Student: What is the target here, and where does the binder sit on it? These are the sequences I have.
Target: MSGFHQLRDFRYRLTVDTAVISTLNGKPRVVTIPAKSTITILDGPFNGARLVEIFWEGKTLMMFTADLKAHAELVDRKKMGISD
Starting binder: SEELIRALRDMVRFLERVRRTDPAVVRRIKRRLRRLRRLAREAGLPEVERDARYLLDFVKEVFGADGRAKSPRAAAFVVELIIYTLNKNIRRLQ

In silico complex, binder last:
Amino acid sequence: MSGFHQLRDFRYRLTVDTAVISTLNGKPRVVTIPAKSTITILDGPFNGARLVEIFWEGKTLMMFTADLKAHAELVDRKKMGISD
Amino acid sequence: SEELIRALRDMVRFLERVRRTDPAVVRRIKRRLRRLRRLAREAGLPEVERDARYLLDFVKEVFGADGRAKSPRAAAFVVELIIYTLNKNIRRLQ
């Protein structure tokens, strides 16, 4: 049972600049996502739960699960006037 | 190709045990990626060969000529990406 496939409706804000891996066209490179950026989780975990696939600004990227757990805070979904 | 699949699996097992990426470990990673590239080419598997080539290029970029990473985080990215990519390729070939 994948615990991550239902998280696409939730947005997470990064509290620090976070390095991730782009594999665009199979060619890897390191990309830095700035603090306060919003991401979503697409898929995972991989590599014994050390990596997760995330979505940011139209890009699919690989992030350390440890960075997600340490630096991503749930951003409130659009709600119909309910908060706190 | 049984030899390629065995080489892919062996490399994943090797990398799962790596604690530090000193220059000797980096040289071993490069050597194994070059072997994977050759085996993939001989097996007629261009996507596997390309993956091995791109991974080798990434290792060279991160570790430089002296085999020392620019940061511990960059070294960890390389190792985890190789494991991820090789496991993907193993699944395709089974």

Tutor: The target is a DUF3471 domain-containing protein from an Acidobacteriota bacterium, and the sequence may be only one domain of it. The binder is a 94-residue minibinder. The site is mostly strand: target A19, V20, I21, V30, L51, M62 and F64 give it a greasy face, with R29 and R50 adding positive charge. Loops supply T23, G26, K27, P28, F46 and N47, and a helix supplies D67.

Student: Which binder residues meet that surface?

Tutor: Mostly helix 4. F77 lies against target A19, V20, I21 and F64; L81 against I21, T23 and P28; Y84 against F46 and M62. A76 touches F64 and I83 touches N47. E80 has a salt bridge with R50 and hydrogen bonds to N47, and R73 has a salt bridge with D67. Helix 3 adds Y54, on G26 and K27, and F58, on P28 and V30. Helix 1 adds E16, a second salt bridge to R50. All of this is computed, not measured: a structure prediction model's interface score, with no assay behind it, settles each outcome below.

Student: Take I83 on helix 4, beside target N47. Is I83W favourable or unfavourable for binding?

Tutor: Unfavourable, by the prediction. I83 has a modest contact with N47, while the model can't settle on how W83 would sit, so there are no new contacts to read. Tryptophan's extra bulk may simply be hard to fit here. The reference stays as it was.

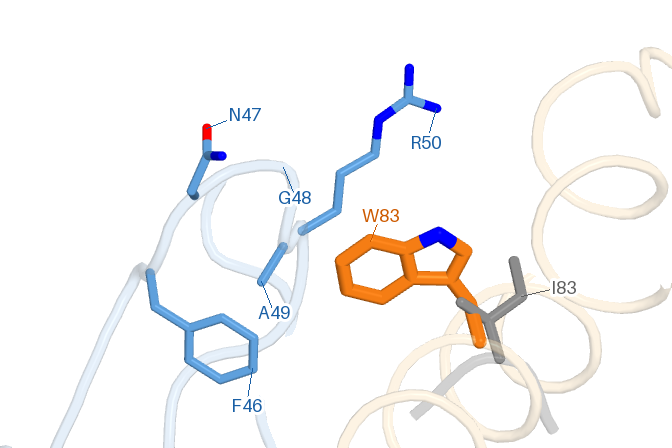
I83W, with target residues F46, N47, G48, A49 and R50. These views use one predicted model apiece and draw its polar contacts as dashes; the text goes by what most predictions agree on, which may be fewer bonds.

Student: Next is Y84, also on helix 4. What would you expect Y84F to do to the strength of binding?

Tutor: Probably nothing; the mutant is predicted to be about level with the reference, which is kept. F84 still rests on target F46 and M62 and also reaches L51. The only thing removed is a hydroxyl, so that group probably matters little here.

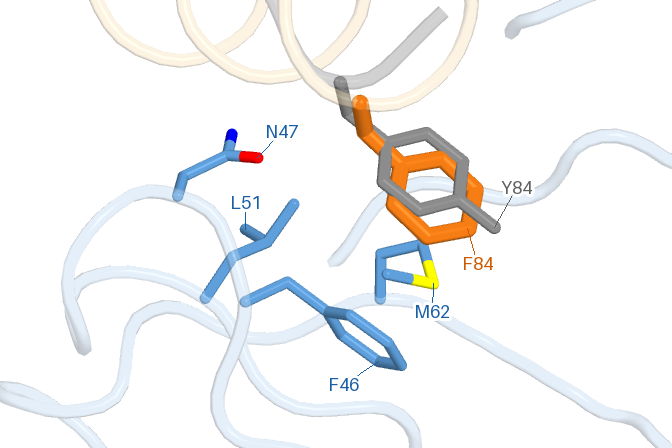
Y84F, with target residues F46, N47, L51 and M62.

Student: On helix 3, Y54 lies over target G26 and K27. What does Y54N do to the binder's affinity?

Tutor: Raises it, according to the model. The contact with K27 goes, but N54 still touches G26, and its side chain now hydrogen-bonds to G26's backbone. A small polar side chain may suit this loop better than a large ring. Y54N is carried forward, so the reference now has N54.

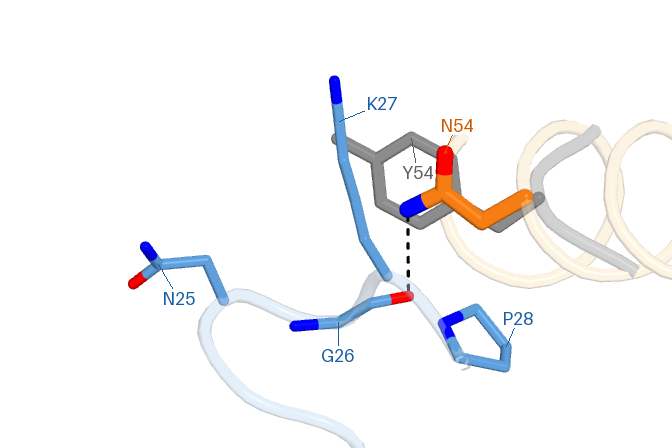
Y54N, with target residues N25, G26, K27 and P28.

Student: E16, on helix 1, pairs with target R50. Is E16Y favourable or unfavourable?

Tutor: Unfavourable, as predicted. Y16 still lies against R50, but the salt bridge is gone, and a neutral ring can't replace the attraction between opposite charges. Elsewhere, binder R73 picks up a contact with target F64, which evidently doesn't make up the difference. The reference keeps E16.

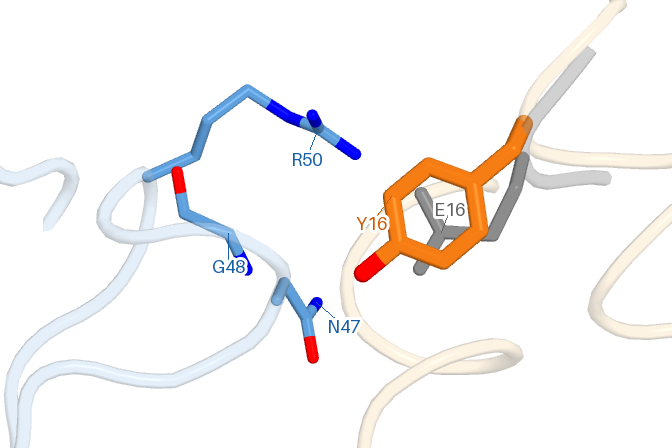
E16Y, with target residues N47, G48 and R50.

Student: What about A76 on helix 4, which touches target F64? What would A76I do to binding strength?

Tutor: Probably weaken it. I76 touches F64 just as A76 does, so the listed contacts don't explain the drop. One possibility is that the larger side chain is crowded at this spot. The reference is unchanged.

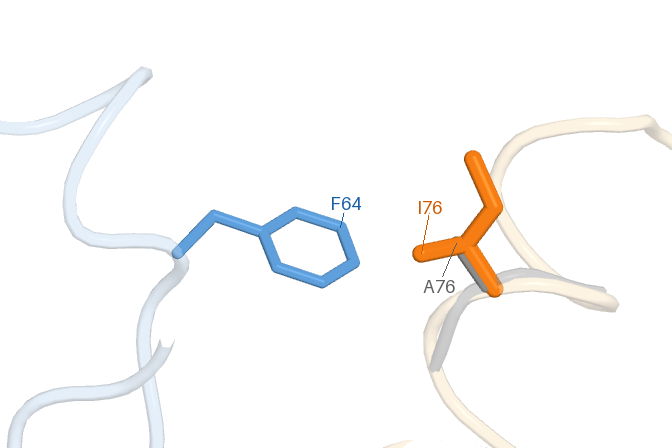
A76I, with target residue F64.

Student: Now two mutations together, A76V/F77W. In the current reference, F77 touches target A19, V20, I21, V30 and F64. What does the pair do to affinity?

Tutor: Lowers it, in the model's estimate. V76 keeps the contact with F64, while W77 keeps all of F77's contacts except V30. Added bulk at one or both positions may be the trouble, but the two changes came together, so neither can be blamed alone. The reference stands.

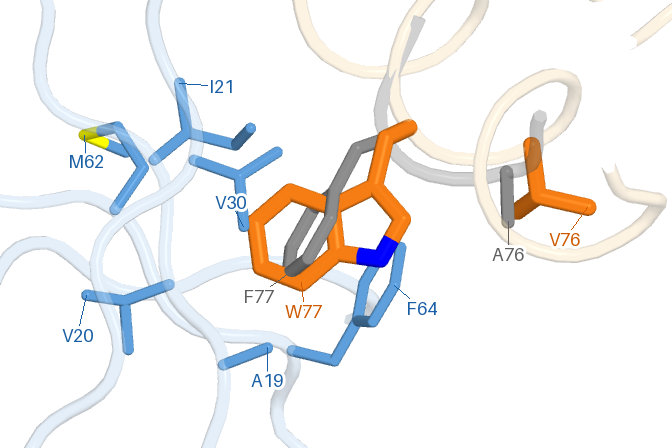
A76V and F77W, with target residues A19, V20, I21, V30, M62 and F64.

Student: Back to I83. Is I83V, a much smaller change than tryptophan, favourable or unfavourable?

Tutor: Predicted unfavourable. V83 still touches target N47, but nearby L81 loses its contact with T23. Valine is slightly shorter than isoleucine, and that may be enough to loosen the fit. I83 stays in the reference.

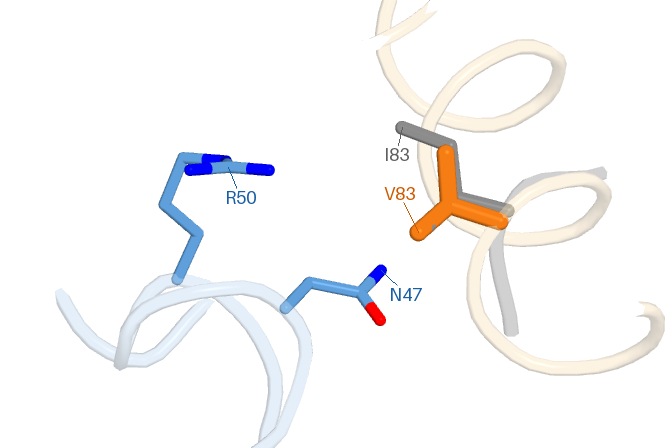
I83V, with target residues N47 and R50.

Student: R73, on helix 4, has the salt bridge with target D67. What would you expect from R73K?

Tutor: Probably stronger binding. K73 keeps the positive charge and the salt bridge with D67, and it also lies against F64. That extra contact with a greasy ring may account for the gain. R73K joins Y54N in the reference.

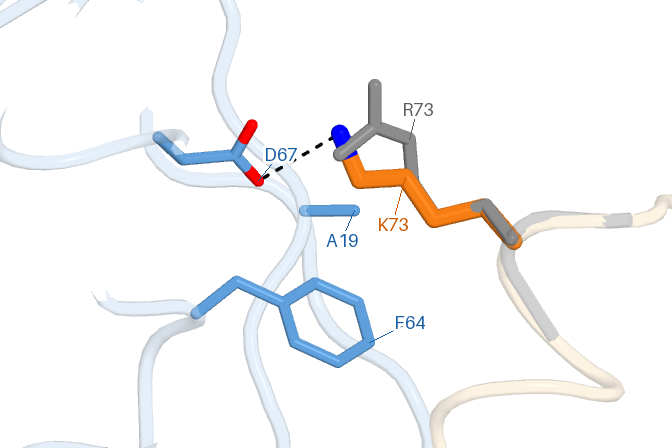
R73K, with target residues A19, F64 and D67.

Student: E80 sits mid-helix 4, with a salt bridge to target R50, hydrogen bonds to N47, and contacts with L51 and F64. What does E80G do to affinity?

Tutor: Lowers it by a large margin, on the prediction. The model no longer gives a pose it trusts, so G80's contacts can't be read. Glycine has no side chain, so it has no charge to offer R50, and that is the likeliest part of the loss. The reference keeps E80.

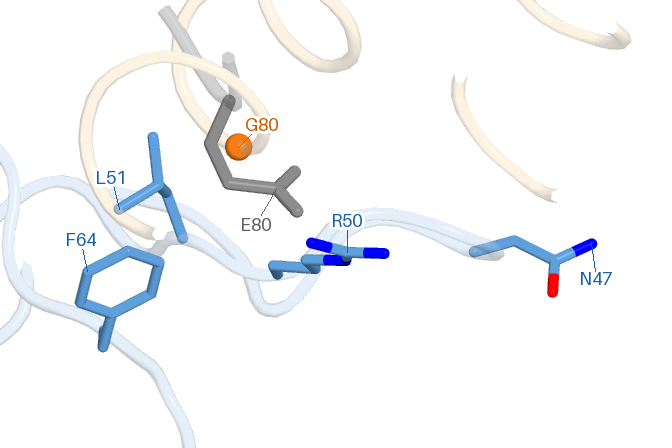
E80G, with target residues N47, R50, L51 and F64.

Student: Y84 again, which in the reference now touches target F46, L51 and M62. Is Y84K favourable or unfavourable?

Tutor: Strongly unfavourable, as computed. No reliable pose comes back for K84. A charged, flexible side chain is probably a poor substitute for a ring among such greasy neighbours. The reference remains as it was.

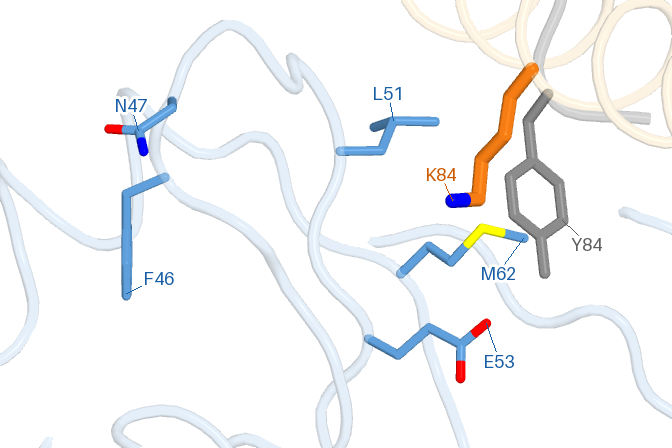
Y84K, with target residues F46, N47, L51, E53 and M62.

Student: Another pair on helix 4: E80W/I83E. What would this do to the strength of binding?

Tutor: Probably weaken it a great deal. Neither W80 nor E83 is placed with any confidence. The pair removes the negative charge that faces target R50 and puts a new one beside N47. Losing the charge at 80 is a plausible cause, but the pair can't show how much each mutation contributes. The reference holds.

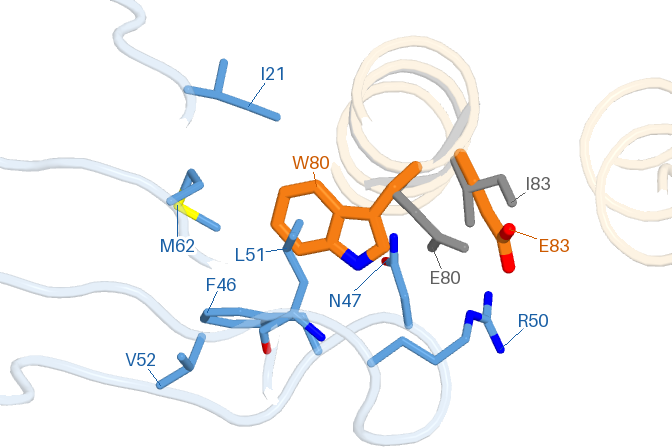
E80W and I83E, laid onto the earlier design's pose, with target residues I21, F46, N47, R50, L51, V52 and M62.

Student: Then E16Y/F58M, joining helix 1 and helix 3. F58 touches target P28, R29 and V30 in the reference. What happens to affinity?

Tutor: The model has it falling sharply, again without a dependable pose. E16Y alone was already predicted to be worse, probably for want of its charge. This mutant does worse still, which casts some suspicion on F58M, though that mutation isn't tested by itself. The reference is unchanged.

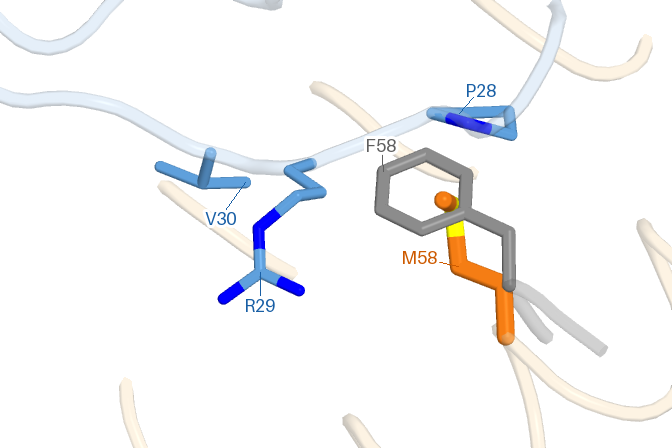
F58M, from the E16Y/F58M mutant, with target residues P28, R29 and V30.

Student: F77L/L81Y changes two helix 4 residues in the middle of the greasy patch. Favourable or unfavourable?

Tutor: Favourable, by the prediction. L77 keeps every contact F77 had: target A19, V20, I21, V30 and F64. Y81 keeps I21, T23 and P28 and adds M62, while binder F58 gains I21. The larger ring at 81 may help by covering more surface, but the pair can't be split. Both mutations enter the reference, with N54 and K73.

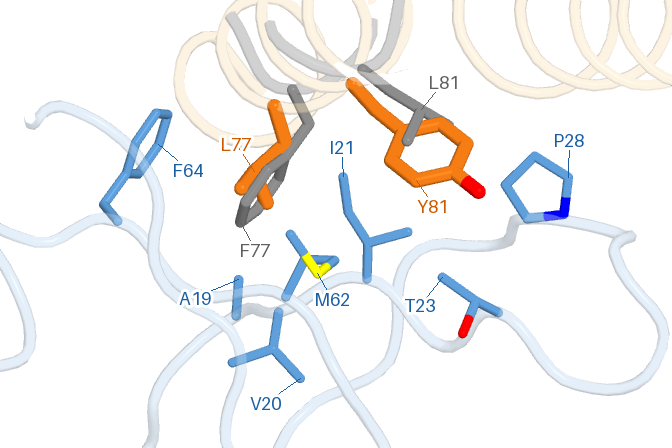
F77L and L81Y, with target residues A19, V20, I21, T23, P28, M62 and F64.

Student: With leucine now at 77, what would you expect L77Y to do to binding strength?

Tutor: Probably nothing much. Y77's side chain hydrogen-bonds to the backbone of target A19 and F64, and it gains contacts with L51 and M63. Against that, it loses V30, and F58 loses I21. The gains and losses may roughly cancel. L77 stays in the reference.

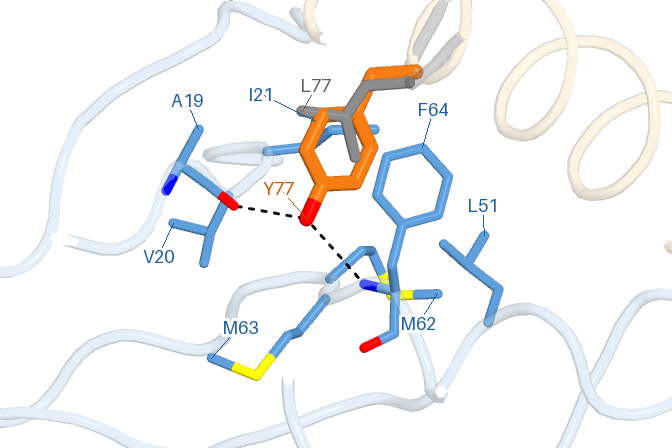
L77Y, with target residues A19, V20, I21, L51, M62, M63 and F64.

Student: And Y84V: what does it do to the binder's affinity?

Tutor: Lowers it, as modelled. V84 touches only L51, giving up target F46 and M62. The damage also spreads: E16 loses its salt bridge with R50, and E80 loses its hydrogen bonds to N47. Valine is probably too small to fill the space a ring fills. Y84 is kept.

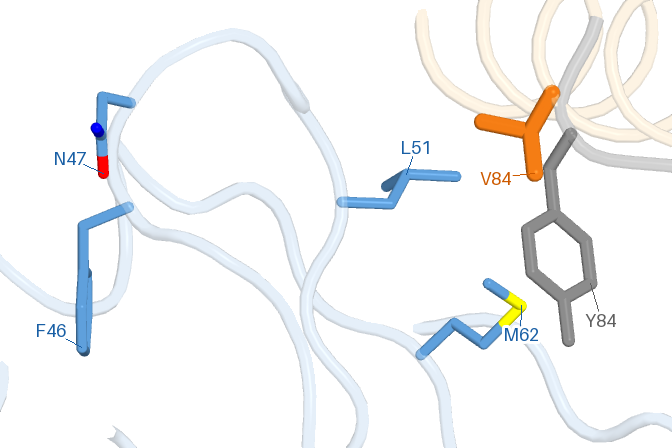
Y84V, with target residues F46, N47, L51 and M62.

Student: F58, on helix 3, now touches target I21, P28, R29 and V30. Is F58Y favourable or unfavourable?

Tutor: Very unfavourable, on the prediction. Y58 holds on to P28 alone. The two side chains differ only by a hydroxyl, so the likely problem is a polar group in a place that suits a purely greasy ring. The reference keeps F58.

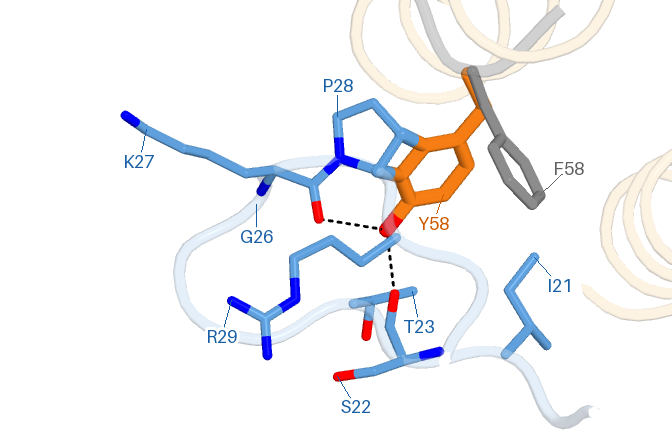
F58Y, with target residues I21, S22, T23, G26, K27, P28 and R29.

Student: So which design ends up best?

Tutor: The reference carrying Y54N, R73K, F77L and L81Y. It is predicted to be far better than the starting binder, and its modelled interface is a confident one. Whether it binds in reality is unknown.
Final binder: SEELIRALRDMVRFLERVRRTDPAVVRRIKRRLRRLRRLAREAGLPEVERDARNLLDFVKEVFGADGRAKSPKAAALVVEYIIYTLNKNIRRLQ

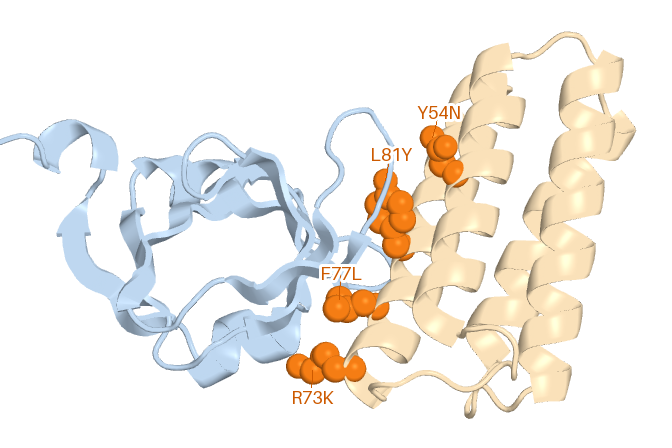
The whole final complex, with the target in pale blue, the binder in pale orange, and the side chains that differ from the start as orange spheres.

Student: What does this target want from a binder, then?

Tutor: The predictions favor a greasy centre held in place by charges. At 77, leucine and tyrosine come out level, so a sizeable greasy or aromatic side chain seems to serve against A19, V20, I21 and F64. Tyrosine at 81 looks good beside M62, though it was only tried along with F77L. Position 58 favors phenylalanine: adding a hydroxyl costs a lot, and methionine looks doubtful. Position 84 wants an aromatic ring, with or without the hydroxyl, and neither lysine nor valine will do.

Student: And the polar positions?

Tutor: Keep negative charges at 16 and 80, both facing target R50; every mutant lacking either one is predicted to be worse. Keep a positive charge at 73 for D67, where lysine is favored over arginine. At 54, a small side chain that can hydrogen-bond to G26's backbone beats a large ring.

Student: What should be avoided?

Tutor: Bulk at 76, where alanine is favored over isoleucine, and valine also sat in a weaker pair. Leave isoleucine at 83 too: tryptophan and valine both look worse, and glutamate was in a pair that fared very badly. Above all, don't judge a mutation by its direct contacts alone, since A76I and I83V keep theirs and are still predicted to weaken binding.